Mutating a minibinder against a Meloidogyne Kunitz domain

The target is a BPTI/Kunitz inhibitor domain-containing protein from Meloidogyne, or possibly one domain of it.

Target sequence: MNSSHSEDREGHSQTTGSPTLFKKRCQKDKDEGNSDCNKPHPTDSWWYAKADKECKSFKYKGCGGNNNRFKSKSLCEKACKKK

Starting binder sequence: SAVRQMRRFYRRTARARTLQEKLRIAKEMQRFVEAQGGTTKDHKDLRAFVEIHISSIEYALAQPRPPRDELEEIVQSAEYLLNLFRRIKRKEAQ

All structures and binding changes here are computed, not measured, and reflect how a prediction model rates each variant's interface.

The starting binder is the first parent sequence. Its F49, in helix 3, rests against target S18, F22 and K78. Should we expect F49A to boost binding?

Result: No, expect a large decline. A49 keeps no steady contact, and binder S56 loses its hydrogen bond to target R25. A methyl group probably cannot fill the space the ring occupied. The parent sequence stays.

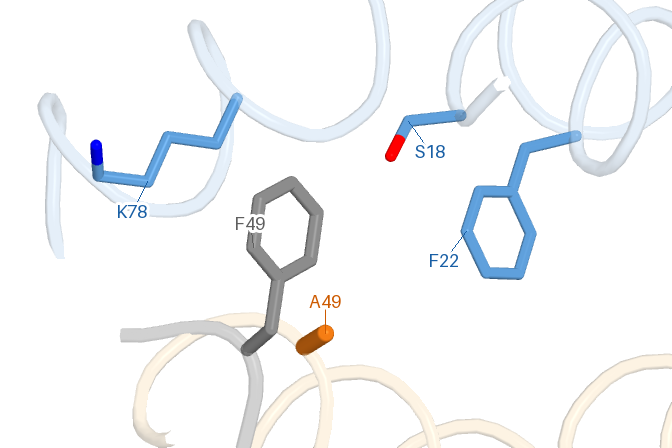
F49A near target S18, F22 and K78, with the old side chain gray, the new one orange and target residues blue. Here and below, any dashes link polar atoms that lie close in one sampled model; the discussion ignores those that don't recur across predictions.

Binder E73, in helix 4, lies against target F22. How would you describe the impact of E73D on binding?

Result: Negative, most likely. D73 only grazes target L21. Aspartate keeps the charge but is one carbon shorter, which suggests that reach matters here. The mutation is dropped.

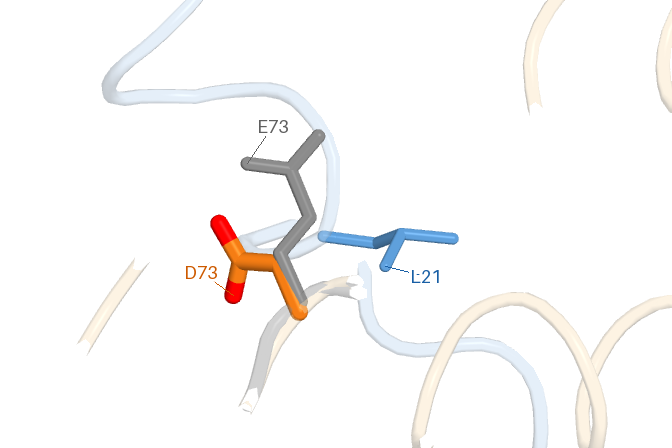
E73D near target L21, with the old binder laid onto the new pose.

Binder I52, in helix 3, nestles against target F22 and L75. Does I52H help or harm binding?

Result: It is predicted to harm binding severely. The model cannot place the binder with confidence, so there are no new contacts to read. A polar ring plausibly suits these hydrophobic neighbors poorly. I52 stays.

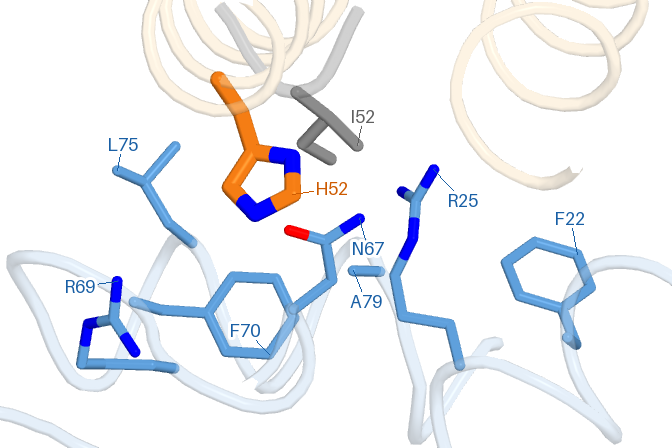
I52H with target residues including F22, R25 and L75.

In binder helix 3, S55 hydrogen-bonds to target R25 and A62 has no steady contact, while S77 in helix 4 brushes target L21. Does S55Q + A62D + S77I weaken or strengthen the binder's grip?

Result: It strengthens the predicted grip. Q55 lies against target K71 and hydrogen-bonds to its backbone, I77 packs against target L21 and F22, and D62 makes no steady contact. The pose shifts, bringing binder Y59 against target R69 and binder E70 against target N67. Longer reach at 55 and hydrophobic bulk at 77 may both help, but their effects cannot be separated. This variant becomes the parent sequence.

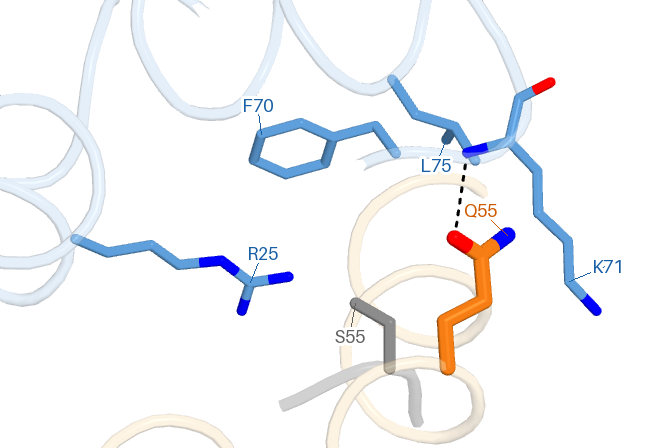
S55Q with target R25, F70, K71 and L75.

Binder F49 now sits against target F22 and K78. Is F49Y a gain-of-affinity mutation?

Result: No, predicted affinity is about the same. Y49 keeps that packing and adds a hydrogen bond to the backbone of target K78. The ring seems to do the useful work, with the hydroxyl merely tolerated. F49 is retained.

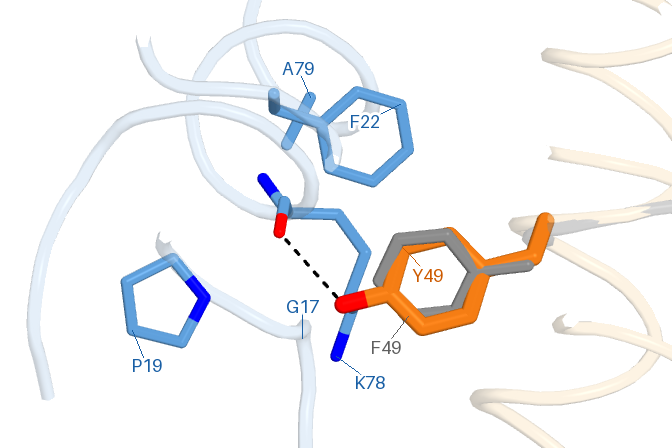
F49Y with target residues including F22, K78 and A79.

Binder H53, in helix 3, has no steady contact with the target. Does H53F make the binder less effective at binding?

Result: No, the model rates it more effective. F53 has no steady contact either, so the contacts do not explain the gain. H53F joins the parent sequence.

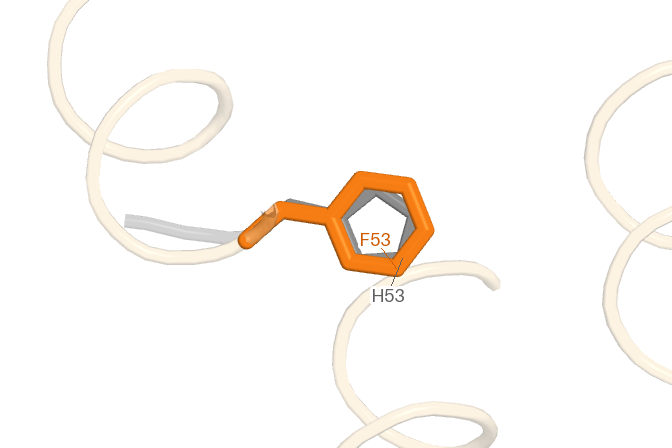
H53F, with no target residue close enough to be drawn.

In binder helix 3, D45 forms a salt bridge with target K78, and Q55 holds target K71. Binder E73 now packs against target F22 and R25, pairs with the charge of R25 and hydrogen-bonds to target N67. Should we expect D45H + Q55D + E73R to boost binding?

Result: No, expect a steep decline. H45 has no steady contact, D55 trades target K71 for a salt bridge with target R25, and R73 hardly reaches target L21. The pose shifts, and binder D69 loses its salt bridge to target K28. Removing acids that paired with target bases is a likely cost, though no single mutation can be blamed. None is kept.

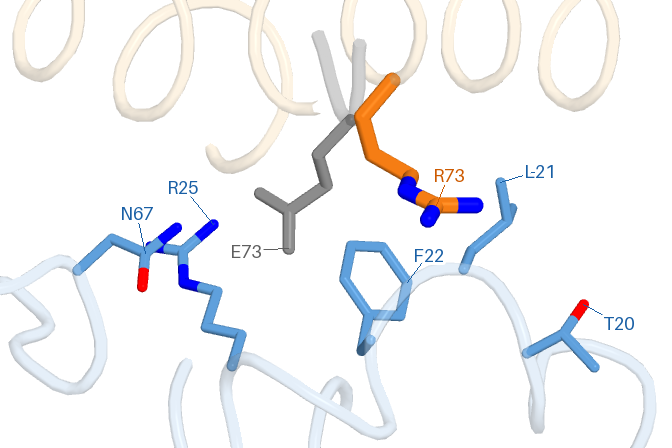
E73R with target residues including L21, F22, R25 and N67.

Binder E73 still ties together target F22, R25 and N67 in the parent sequence. How would you describe the impact of E73I alone?

Result: Negative for binding, most likely. I73 only skims target L21. Binder Y59 moves from target R69 to N66 and N67, and the salt bridge from binder D69 to target K28 disappears. Together with E73D, this suggests that position 73 needs both length and negative charge. E73 stays.

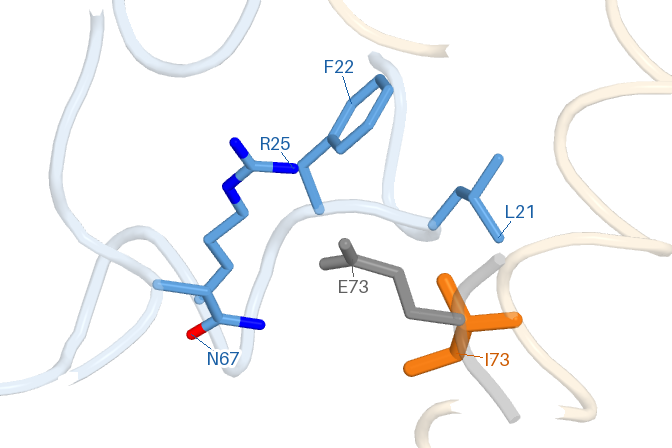
E73I with target L21, F22, R25 and N67.

Binder I52 packs against target F22 and L75. Binder D62 lightly touches target G64, and Q63, in the loop after helix 3, brushes target G64 and G65. Does I52V + D62I + Q63H help or harm binding?

Result: It harms binding in the prediction. V52 keeps the same partners, I62 settles against target H41, and H63 against target G64. A smaller side chain at 52 or the lost acid at 62 could be responsible, but the contacts do not settle it. The parent sequence is unchanged.

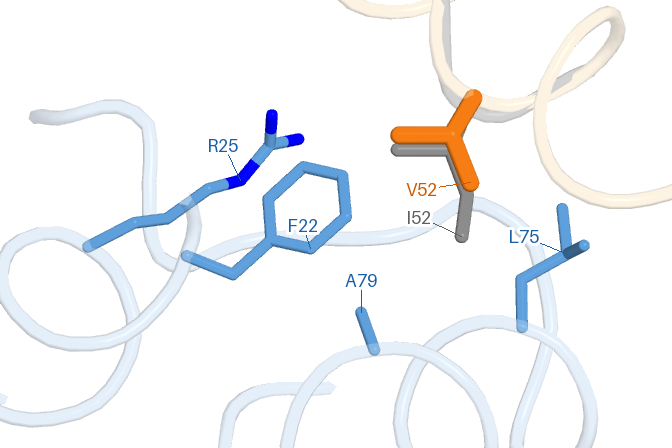
I52V with target F22, R25, L75 and A79.

Binder E79, in helix 4, makes no lasting contact with the target. Does E79R weaken or strengthen the grip?

Result: Neither, the modelled grip is essentially unchanged. R79 also lacks a steady partner, which probably explains why reversing the charge matters so little. The mutation is not carried forward.

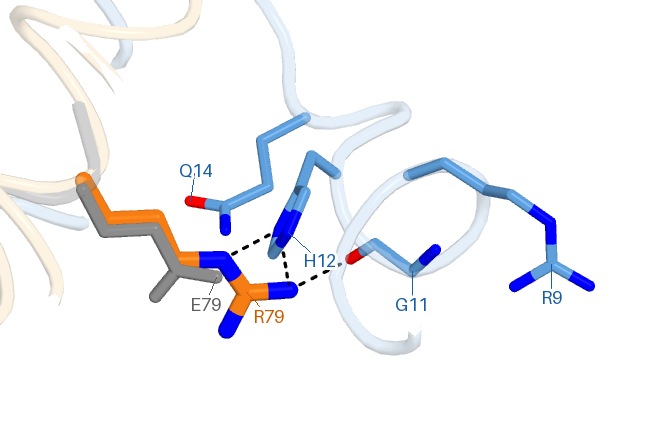
E79R with target R9, G11, H12 and Q14.

Binder Y59, in helix 3, leans on R69 in a target loop. Is Y59N a gain-of-affinity mutation?

Result: Yes, predicted affinity improves. N59 still packs against target R69 and now hydrogen-bonds to both its side chain and its backbone. Binder I52 gains contact with target K78, although binder K41 also comes close to that like charge. A compact amide, able to donate and accept hydrogen bonds, appears to suit this polar loop better than a bulky ring. Y59N enters the parent sequence.

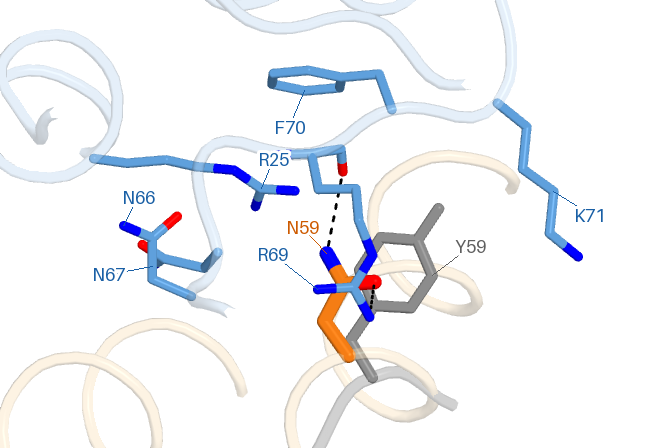
Y59N with target residues including N66, N67 and R69.

Binder S56, in helix 3, hydrogen-bonds to target R25. In helix 4, binder E70 forms a salt bridge with target K28, packs against target N66 and N67 and bonds to the N67 backbone, while binder E73 holds target F22, R25 and N67. Does S56M + E70R + E73D make the binder less effective?

Result: Yes, it is predicted to be far less effective. M56 scarcely touches target R25 and N67, R70 puts a positive charge beside target K28, and D73 turns to target L21 and K24, forming a salt bridge with the latter. Binder Q63 and D69 lose contacts too. Releasing R25 and repelling K28 probably both hurt, but only E73D has been seen to cost something alone, in an earlier parent sequence. All three are discarded.

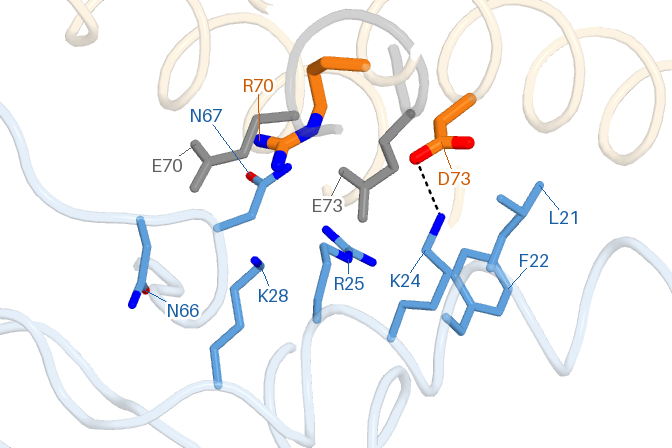
E73D and E70R with target residues including K24, R25, K28 and N67.

Binder I77 rests on target F22. Should we expect I77Y to boost binding?

Result: No, expect a decline. Y77 touches target L21 and F22, but binder I52 and E73 both lose their packing against F22. The larger ring may crowd its neighbors off this shared residue. I77 stays.

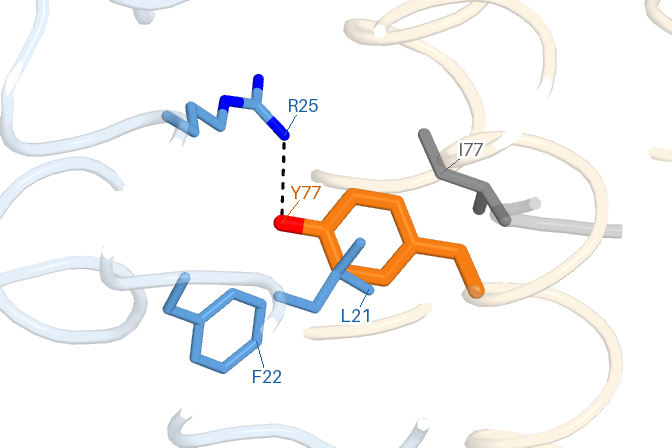
I77Y with target L21, F22 and R25.

Binder E70 pairs with target K28 and lies along target N66 and N67. How would you describe the impact of E70D on binding?

Result: Negligible, most likely. D70 keeps the salt bridge to target K28 and hydrogen-bonds to target N67. Binder D69 switches from target K28 to K24, and binder E73 loses its bond to N67. Unlike position 73, this one seems to accept either acid. The parent sequence keeps E70.

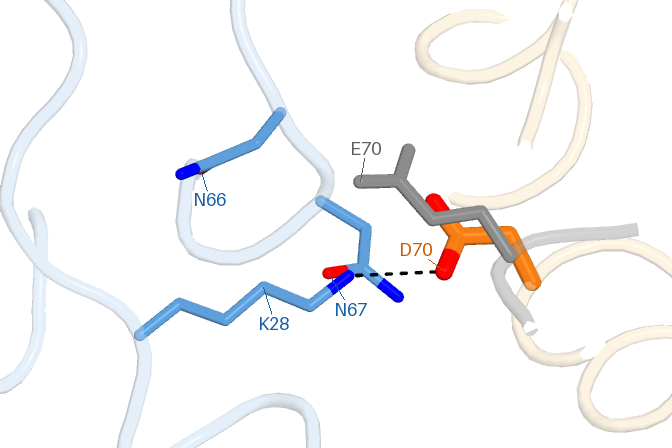
E70D with target K28, N66 and N67.

Binder N59 hydrogen-bonds to the side chain and backbone of target R69. Does N59E help or harm binding?

Result: The model says it harms. E59 lies against target N66, N67 and R69, but the hydrogen bonds are gone and no salt bridge replaces them. Binder I52, Q63 and E70 each lose some packing. The length and bonding pattern of asparagine seem to matter more here than an opposite charge. N59 is retained.

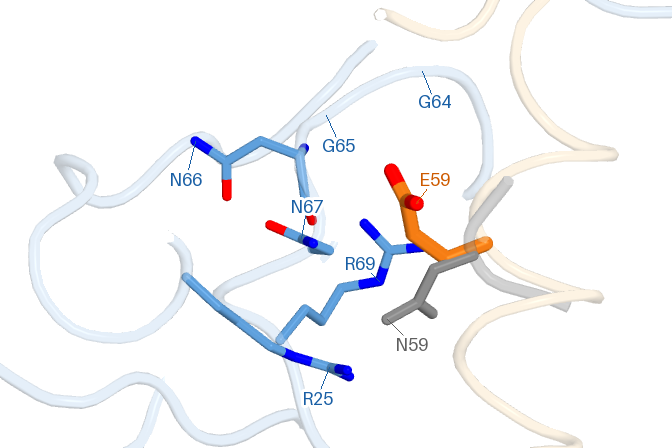
N59E with target residues including N66, N67 and R69.

Binder S56 offers its hydroxyl to target R25. Does S56W weaken or strengthen the grip?

Result: It weakens the predicted grip. W56 packs against target F22 and R25 but gives up the hydrogen bond, and binder Q63, D69 and E70 lose contacts with target G64, K28 and N66, respectively. The big ring probably disturbs a fit that a small polar side chain allows. The mutation is dropped.

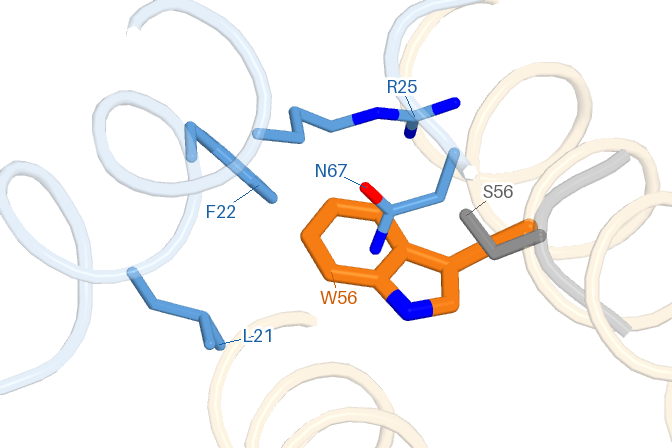
S56W with target L21, F22, R25 and N67.

Binder Q20, in helix 2, has no steady target contact. Is Q20R a gain-of-affinity mutation?

Result: No, computed affinity is essentially unchanged. R20 also stays clear of the target, so its charge presumably has nothing to act on. The parent sequence stands.

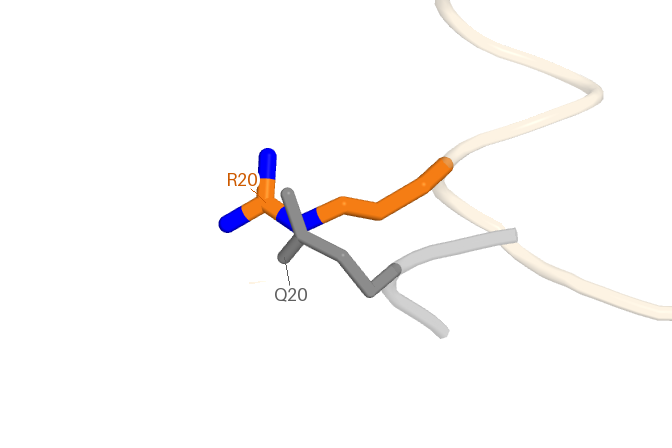
Q20R, with no target residue near enough to be drawn.

Binder F49 packs against target F22 and K78, binder Q63 against target G64 and G65, and binder E70 holds target K28, N66 and N67. Does F49L + Q63D + E70R make the binder less effective?

Result: Yes, less effective by prediction. L49 keeps only target F22, D63 just grazes the glycines, and R70 keeps only target N66. Binder D69 also loses its salt bridge to target K28, and binder E73 its packing against target F22 and R25. The missing ring and the reversed charge at 70 are plausible causes, though neither is isolated. The variant is set aside.

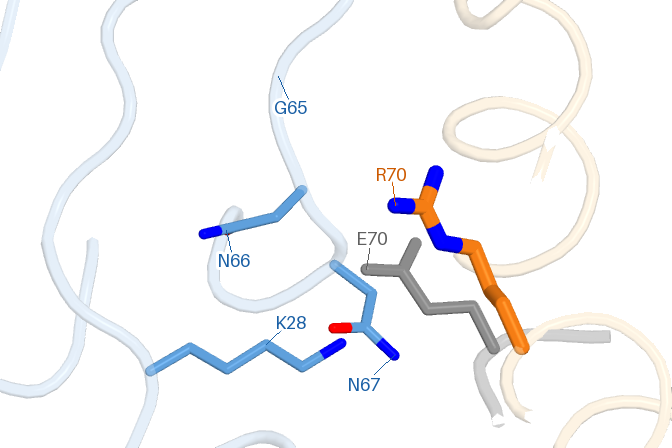
E70R with target K28, G65, N66 and N67.

The best design is the last parent sequence, carrying H53F + S55Q + Y59N + A62D + S77I. It is predicted to bind far better than the starting binder, with a confidently modelled interface.

Final binder sequence: SAVRQMRRFYRRTARARTLQEKLRIAKEMQRFVEAQGGTTKDHKDLRAFVEIFIQSIENALDQPRPPRDELEEIVQIAEYLLNLFRRIKRKEAQ

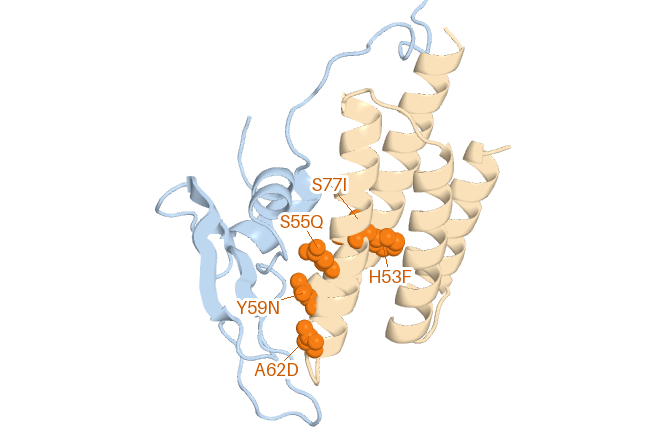
The whole final complex, with the target pale blue, the binder pale orange and side chains that differ from the start as orange spheres.

The predictions favor a binder that covers the target's hydrophobic patch at L21, F22 and L75 with well-sized side chains: an aromatic ring at binder position 49, either phenylalanine or tyrosine, and isoleucine at 52 and 77. They also favor phenylalanine at binder position 53, for reasons the contacts do not reveal.

Around the patch, the predictions favor acids facing the target's bases. Binder position 73 does best with glutamate, which reaches target R25 and N67, while position 70 accepts either acid opposite target K28. Small polar side chains are favored at binder 56 and 59, with serine bonding to target R25 and asparagine to target R69. In the final model, binder D45 pairs with target K78, binder Q55 and E58 hold target K71, binder D69 pairs with target K28, and binder D62 engages target H41, Y60, G64 and R69, although none of these binder positions is tested alone.

The predictions argue against alanine at binder 49, histidine at 52, large rings at 56 or 77, glutamate at 59, and a shorter or uncharged side chain at 73. Arginine at binder 70 or 73 also looks unfavorable, though it appears only alongside other mutations. Arginine at 20 or 79, where the binder has no steady partner, brings no predicted gain.